# Substitutions in a minibinder against ribosomal protein uS5

The target is small ribosomal subunit protein uS5 from Leptospira interrogans serogroup Icterohaemorrhagiae serovar Lai.

Target sequence: MAYQDEESKEYSEKVVKIDRVAKVVKGGRRFSFNALSVVGDQRGKVGIGFGKANEVPDAIRKSIESAKKHLVKINFKGHTIPHEVIGKFKSARVILKPSTAGTGIIAGASVRSIVEKAGIQDVLTKSWGSSNPVNIVKATLDALEQLETPILAAKKRGISLNKLFGKD

Starting minibinder: DLAKEYRREYRRLFYNDPEEFERKFNELVAELERRAAELEDDEDDEGGFDYAATARNLIALRKVAKDDPGFADALLELMGIAAAQ

Predicted structure:
């Protein structure tokens, strides 16, 4: 039954970071966990999400649910990206460069987790400025969102989307 | 501090003697579960260290760390804290 398989496994998920947060309460220490996860459909939708809970499995589940609610659609060209971009978040900087088929994803773990889930198969990347996986992941998403779109093109030219598409 | 010393020892085992690490990990989880059962019978300390939750979190972190060694630090940190209890 081919139709059932298509609906059951739409999104791929990966946990990127888990941090322990100590809570100090009367009578002892309690723990809380923050999880950062990435989800994507390998077809141009990708998102990140955070979850906080007293147990790791719950934090992970919450982070995945959050990521599914904040999916963005990115533009790519075949198996790579259409042009070079630099993403930024706090001190983190990530550059993504187009590459030829067969190059694969040249990236550290944090950047790879996003671009893989977005569906990019060939890309050259470099990160600098921060070693914090949260900042690197956010900078990578910032770069992916800058990939050429009608909205971005209209904004660069200082015209409205309606004018760009011949409306009003 | 005692938690940091346990963490350092667990780290050495994790990278240098995986079989002994697994034995020590299982021993720690079993001890936490034993202590959790003792508190359920006693009912004296509702605000104390949550042994049962810590055992579950260690098990979950171990599963994540098997798939991604980059999570070893989170696992080892919690093991050190738990062992110091």
């Amino acid at each position: 039954m081919a139709y059932q398989d298509e609906e059951s496994k739409e999104y791929s998920e990966k946990v990127v970071k888990i941090d322990r947060v100590a809570k100090v309460v009367k009578g002892g220490r309690r723990f809380s966990f923050n999880a950062l996860s990435v989800v994507g459909d390998q077809r141009g939708k990708v998102g990140i999400g955070f979850g906080k809970a007293n147990e790791v499995p719950d934090a992970i589940r919450k982070s995945i649910e959050s990521a599914k609610k904040h999916l963005v659609k990115i533009n790519f060209k075949g198996h790579t990206i259409p042009h070079e971009v630099i993403g930024k978040f706090k001190s983190a900087r990530v550059i993504l460069k187009p590459s030829t088929a067969g190059t694969g994803i040249i990236a550290g773990a944090s950047v790879r987790s996003i671009v893989e889930k977005a569906g990019i198969q060939d890309v050259l990347t470099k990160s600098w400025g921060s070693s914090n996986p949260v900042n690197i992941v956010k900078a990578t998403l910032d770069a992916l969102e800058q990939l050429e779109t009608p909205i971005l093109a209209a904004k660069k030219r200082g015209i409205s989307l309606n004018k760009l598409f011949g409306k009003d | 501090d005692l938690a940091k010393e346990y963490r350092r020892e667990y780290r050495r085992l994790f990278y240098n003697d995986p079989e002994e690490f697994e034995r020590k990990f299982n021993e720690l989880v079993a001890e936490l579960e034993r202590r959790a059962a003792e508190l359920e019978d006693d009912e004296d300390d509702e605000g104390g260290f949550d042994y049962a939750a810590t055992a579950r979190n260690l098990i979950a972190l171990r599963k994540v760390a098997k798939d991604d060694p980059g999570f070893a630090d989170a696992l080892l940190e919690l093991m050190g804290i738990a062992a110091a209890q």

All structures and changes in binding described here come from computation, not measurement.

## Asn57→His

Asn57, in the binder's third helix, lies against target Phe33, Glu55 and Val56 and hydrogen-bonds to the backbone of Asn54 and Val56. Substituting histidine is predicted to be damaging. The mutant cannot be placed on the target with confidence, so its contacts are uncertain. A bulkier ring probably cannot reproduce the hydrogen bonds of the compact amide, and Asn57 stays.

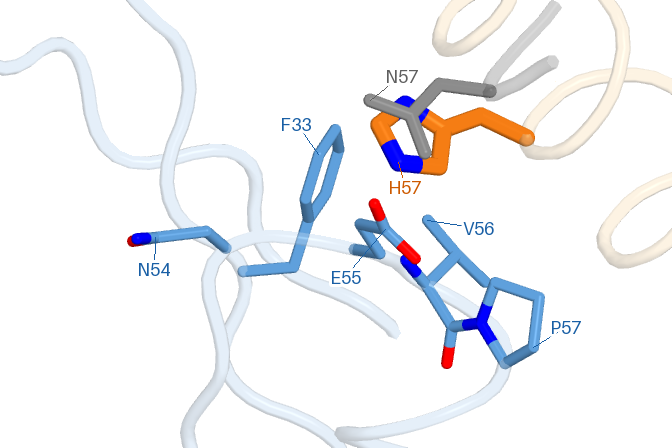
Asn57→His, with the old side chain in gray, the new one in orange, and target Phe33, Asn54, Glu55, Val56 and Pro57 in blue. In every panel, a dashed line is a polar contact in that particular model; the text goes by what most predictions agree on, which may be fewer bonds.

## Ala53→Arg

One helical turn earlier, binder Ala53 only grazes target Glu55. With arginine here, predicted binding is improved. The longer side chain rests against target Asn54 and Glu55, although it also brings a positive charge near Arg30. These mixed contacts do not settle the cause of the gain. Arg53 enters the working design.

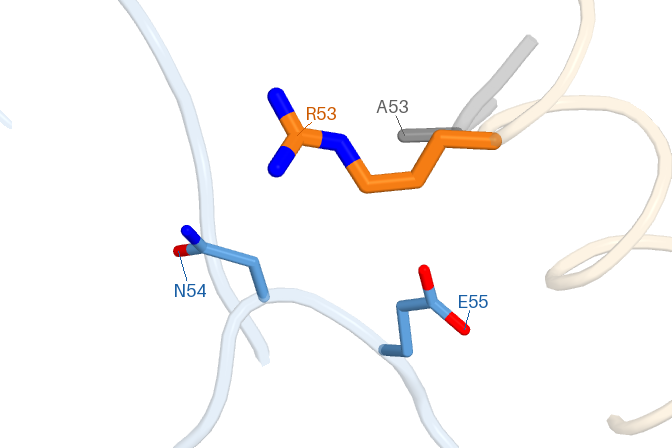
Ala53→Arg beside target Asn54 and Glu55.

## Thr54→Trp

Binder Thr54, also in helix 3, makes only marginal contact with target Phe31. The tryptophan mutant comes out far behind in the prediction, and no reliable bound arrangement emerges. There may be too little room for an indole ring: a light contact need not mean an empty pocket. Thr54 is retained.

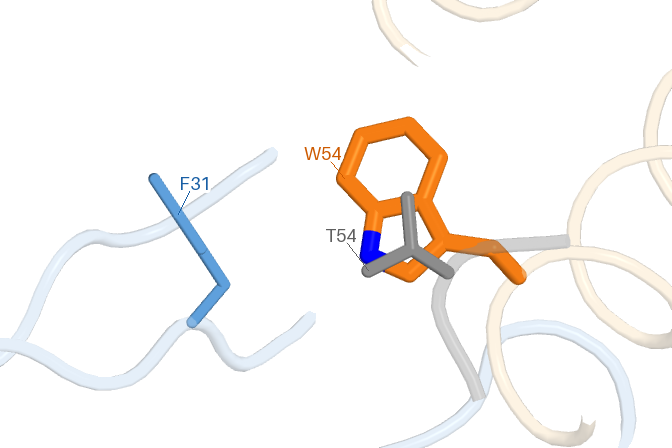
Thr54→Trp near target Phe31.

## Val64→Leu

Farther along helix 3, binder Val64 sits against target Ile18. Changing it to leucine is predicted to be advantageous. Leu64 meets target Ile60 instead, suggesting that its extra reach suits this hydrophobic surface; leucine also favors a helix more than valine does. The working design now carries Arg53 and Leu64.

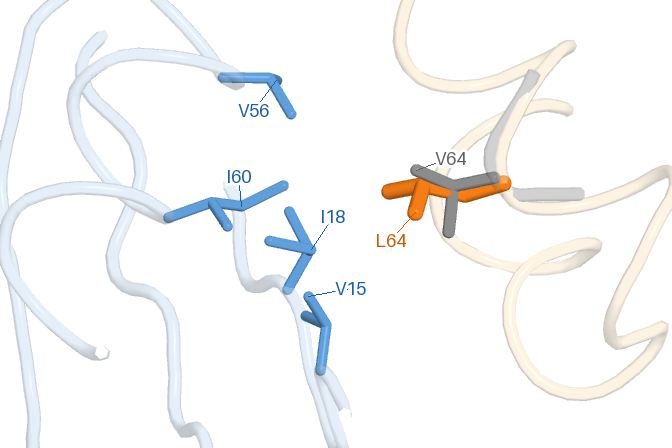
Val64→Leu among target Val15, Ile18, Val56 and Ile60.

## Ile81→Gln

Ile81, in the binder's fourth helix, contacts target Arg20 and Phe31 in the working design. Glutamine reduces predicted binding. It still reaches Phe31 but no longer lies against Arg20, and a neutral amide probably offers little in return for the lost nonpolar contact. The substitution is discarded.

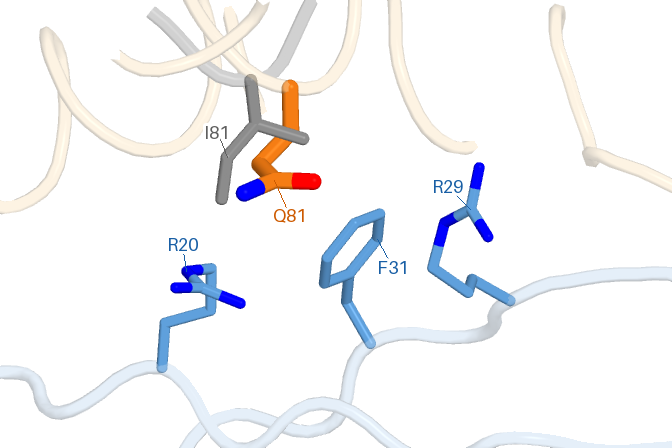
Ile81→Gln with target Arg20, Arg29 and Phe31.

## Arg53→Val

Binder Arg53 lies along target Asn54 and Glu55, near the like charge of Arg30, and in this model also forms a salt bridge with Glu55. Valine is predicted to be tolerated, with about the same result as arginine. It merely brushes Asn54 and Glu55, so the salt bridge appears dispensable, perhaps because the repulsion from Arg30 disappears with it. With no clear gain, the working design keeps Arg53.

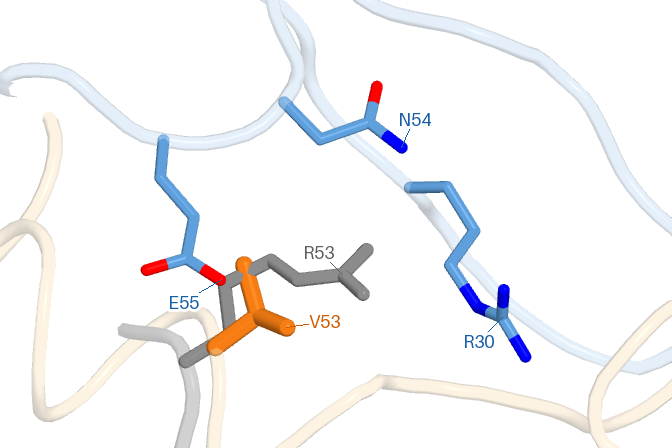
Arg53→Val near target Arg30, Asn54 and Glu55.

## Phe71→Leu

Phe71, in the binder loop between helices 3 and 4, covers a target strand at Val15, Val16, Lys17 and Ile18. The leucine mutant comes out ahead in the prediction. Leu71 touches only Val15 and Lys17, so a broader footprint cannot be the reason. A smaller side chain that is still hydrophobic may settle more easily against the strand. Leu71 joins Arg53 and Leu64 in the working design.

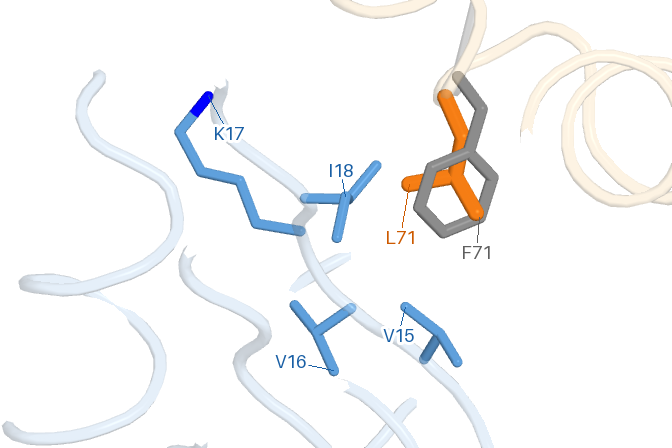
Phe71→Leu along target Val15, Val16, Lys17 and Ile18.

## Leu71→Asn

The binder's new Leu71 rests on target Val15 and Lys17. When asparagine takes its place, predicted binding is sharply reduced. Asn71 forms a hydrogen bond to the backbone of Val15 but gives up the packing. Since the two side chains are similar in size, polarity is the likely problem: the hydrogen bond does not seem to repay the loss of hydrophobic contact. Leucine remains.

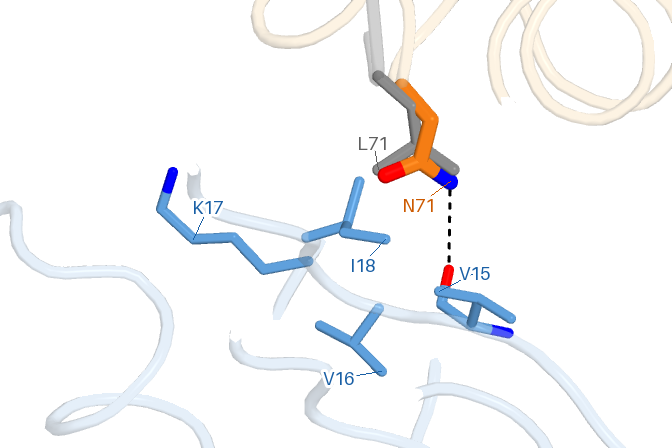
Leu71→Asn along the target strand from Val15 to Ile18.

## Leu61→Gln

From helix 3, binder Leu61 fits against target Ile18, Phe33 and Val56. Glutamine is predicted to be severely damaging, and the model finds no dependable placement for the mutant. Burying an amide among these nonpolar groups would strip away its water without supplying hydrogen-bond partners, which plausibly accounts for the loss. Leu61 is kept.

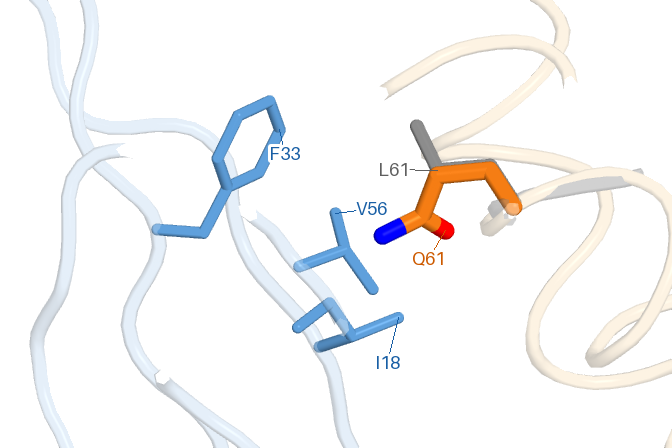
Leu61→Gln, with the mutant laid onto the earlier design's pose, beside target Ile18, Phe33 and Val56.

## Arg53→Lys

In the working design, binder Arg53 contacts target Asn54 and Glu55 and remains close to Arg30. The lysine mutant comes out behind in the prediction. Lys53 keeps the contact with Glu55 but not Asn54, while elsewhere binder Leu64 gains contact with target Ile18. Positive charge alone evidently does not account for arginine's benefit. Valine matches arginine while hardly reaching either Asn54 or Glu55, so the contacts leave this position's preferences unexplained. Arg53 stays.

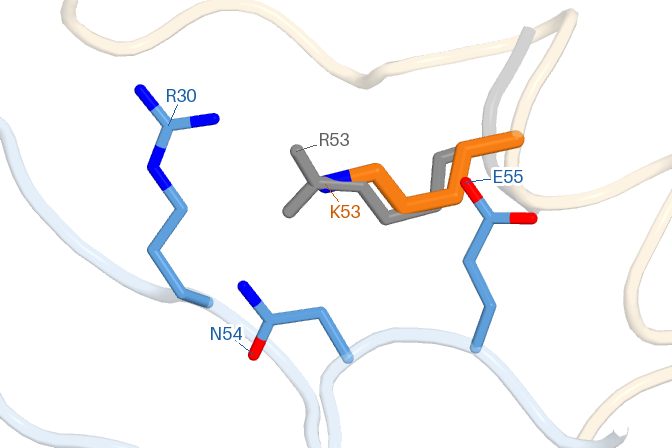
Arg53→Lys near target Arg30, Asn54 and Glu55.

## Ile81→Glu

Binder Ile81 again supplies nonpolar contact with target Arg20 and Phe31. With glutamate, predicted binding is essentially unchanged. Glu81 still touches Phe31 and forms salt bridges with target Arg20 and Arg29; binder Leu64 also picks up target Ile18, and binder Leu78 picks up Arg20. Because the similarly shaped glutamine falls behind, the negative charge probably compensates for losing isoleucine. The working design retains Ile81.

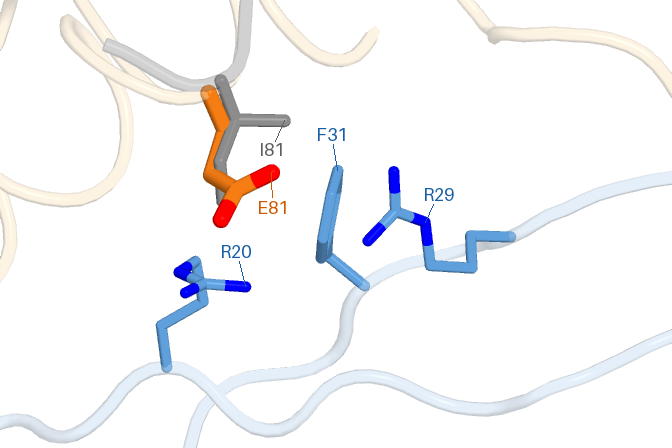
Ile81→Glu with target Arg20, Arg29 and Phe31.

## Gly48→Leu

Gly48, in the binder loop before helix 3, skims target Arg29 and Arg30. Leucine is predicted to be tolerated, with no real gain or loss. It makes only faint contact with Arg30, suggesting that the added bulk finds no surface to bury. Gly48 is left in place.

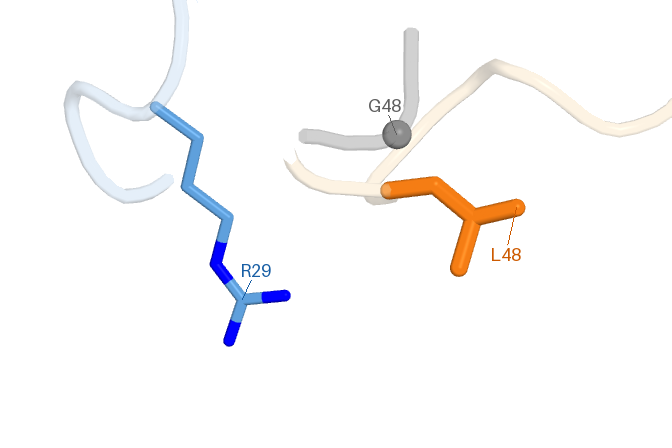
Gly48→Leu near target Arg29.

## Asp50→Ile

In the same loop, binder Asp50 forms a salt bridge with target Arg30. Predicted binding falls steeply with isoleucine. Ile50 loses the charge pair and scarcely reaches Arg29, and neighboring binder Phe49 loses its contact with target Phe31. Aspartate may therefore both complement this basic target loop and help position the binder's own loop. It is retained.

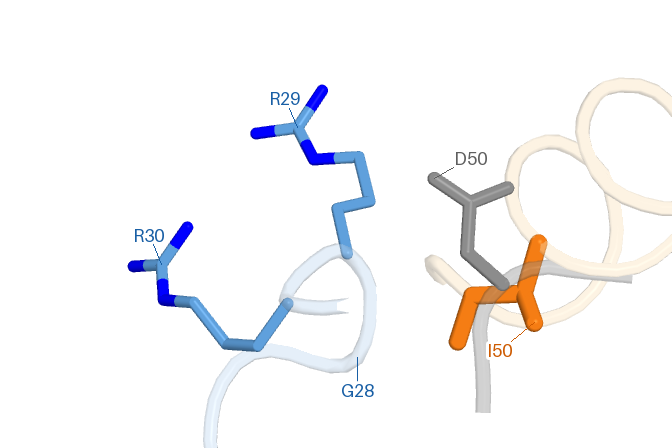
Asp50→Ile beside target Gly28, Arg29 and Arg30.

## Ala74→Trp

Binder Ala74, in helix 4, sets its methyl group against target Ile18. The prediction puts the tryptophan mutant far behind. Trp74 contacts target Ile18 and Arg20 and hydrogen-bonds to the Ile18 backbone, but binder Leu61 loses its hold on Ile18. The large ring probably wedges the surfaces apart, gaining local contacts at the expense of the hydrophobic center. Ala74 stays.

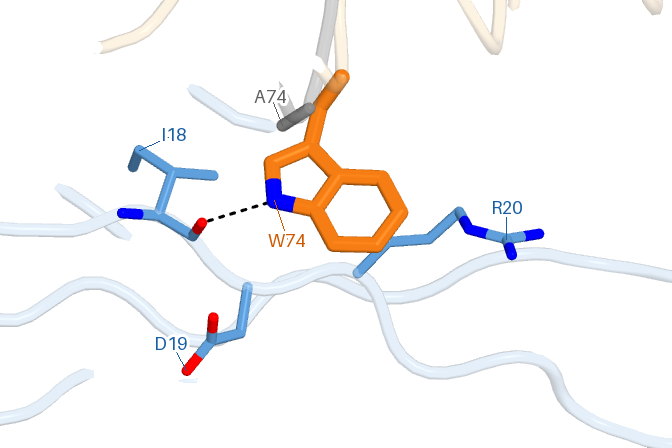
Ala74→Trp against target Ile18, Asp19 and Arg20.

## Glu46→Gln

Glu46, in the binder's acidic loop before helix 3, has no persistent contact with the target. Glutamine leaves predicted binding about the same. It finds no lasting partner either, so this particular charge appears to matter little. The working design keeps Glu46.

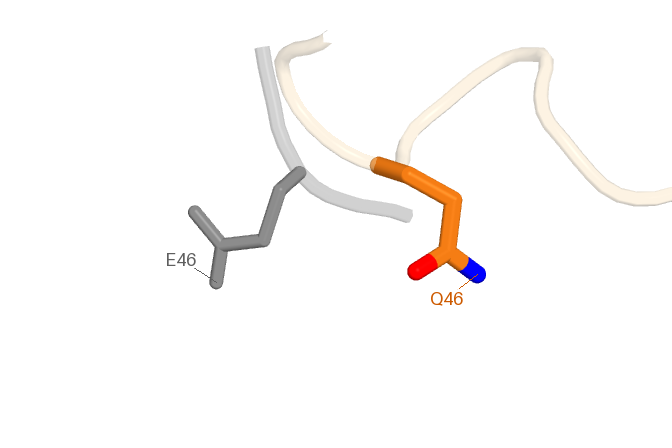
Glu46→Gln, with no target residue close enough to be drawn.

## The resulting design

The best design combines Ala53→Arg, Val64→Leu and Phe71→Leu. It comes out far ahead of the starting minibinder in the prediction, and its interface is modelled with confidence.

Final sequence: DLAKEYRREYRRLFYNDPEEFERKFNELVAELERRAAELEDDEDDEGGFDYARTARNLIALRKLAKDDPGLADALLELMGIAAAQ

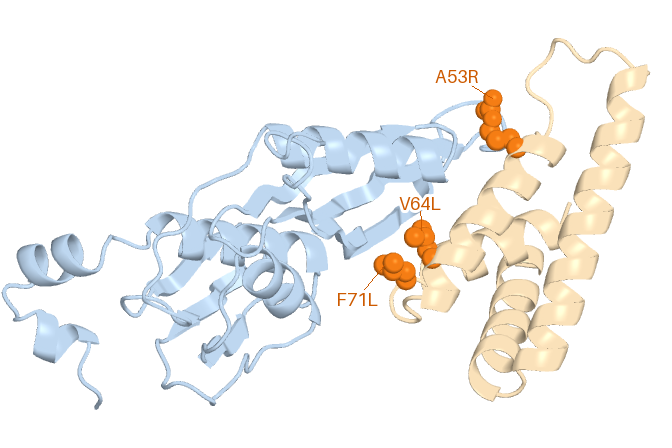
The whole final complex, with the target in pale blue, the binder in pale orange and the side chains that differ from the start as orange spheres.

## What the predictions favor against uS5

The predictions favor a closely fitted hydrophobic center. Binder Leu61 covers target Ile18, Phe33 and Val56, Leu64 reaches Ile60, and Leu71 rests on Val15 and Lys17. Beside them, binder position 57 favors asparagine, which hydrogen-bonds to the target backbone at Asn54 and Val56, and position 74 favors a small side chain against Ile18.

Around that center, acidic binder residues meet basic target residues. Asp50 pairs with Arg30 and is costly to replace with isoleucine. Binder Asp68 and Glu77 pair with target Lys14 and Arg20, and binder Arg56 with target Glu55, although these are untested by substitution, as are the contacts of binder Phe49 and Leu78 with target Phe31. Binder position 81 accepts isoleucine or glutamate, position 53 accepts arginine or valine, and peripheral positions 46 and 48 are indifferent to the changes tried.

The predictions disfavor polar amides at binder positions 61, 71 and 81, histidine at 57, lysine at 53, and tryptophan at 54 or 74. On this surface, they reward side chains of fitting size and polarity more reliably than added contacts or hydrogen bonds.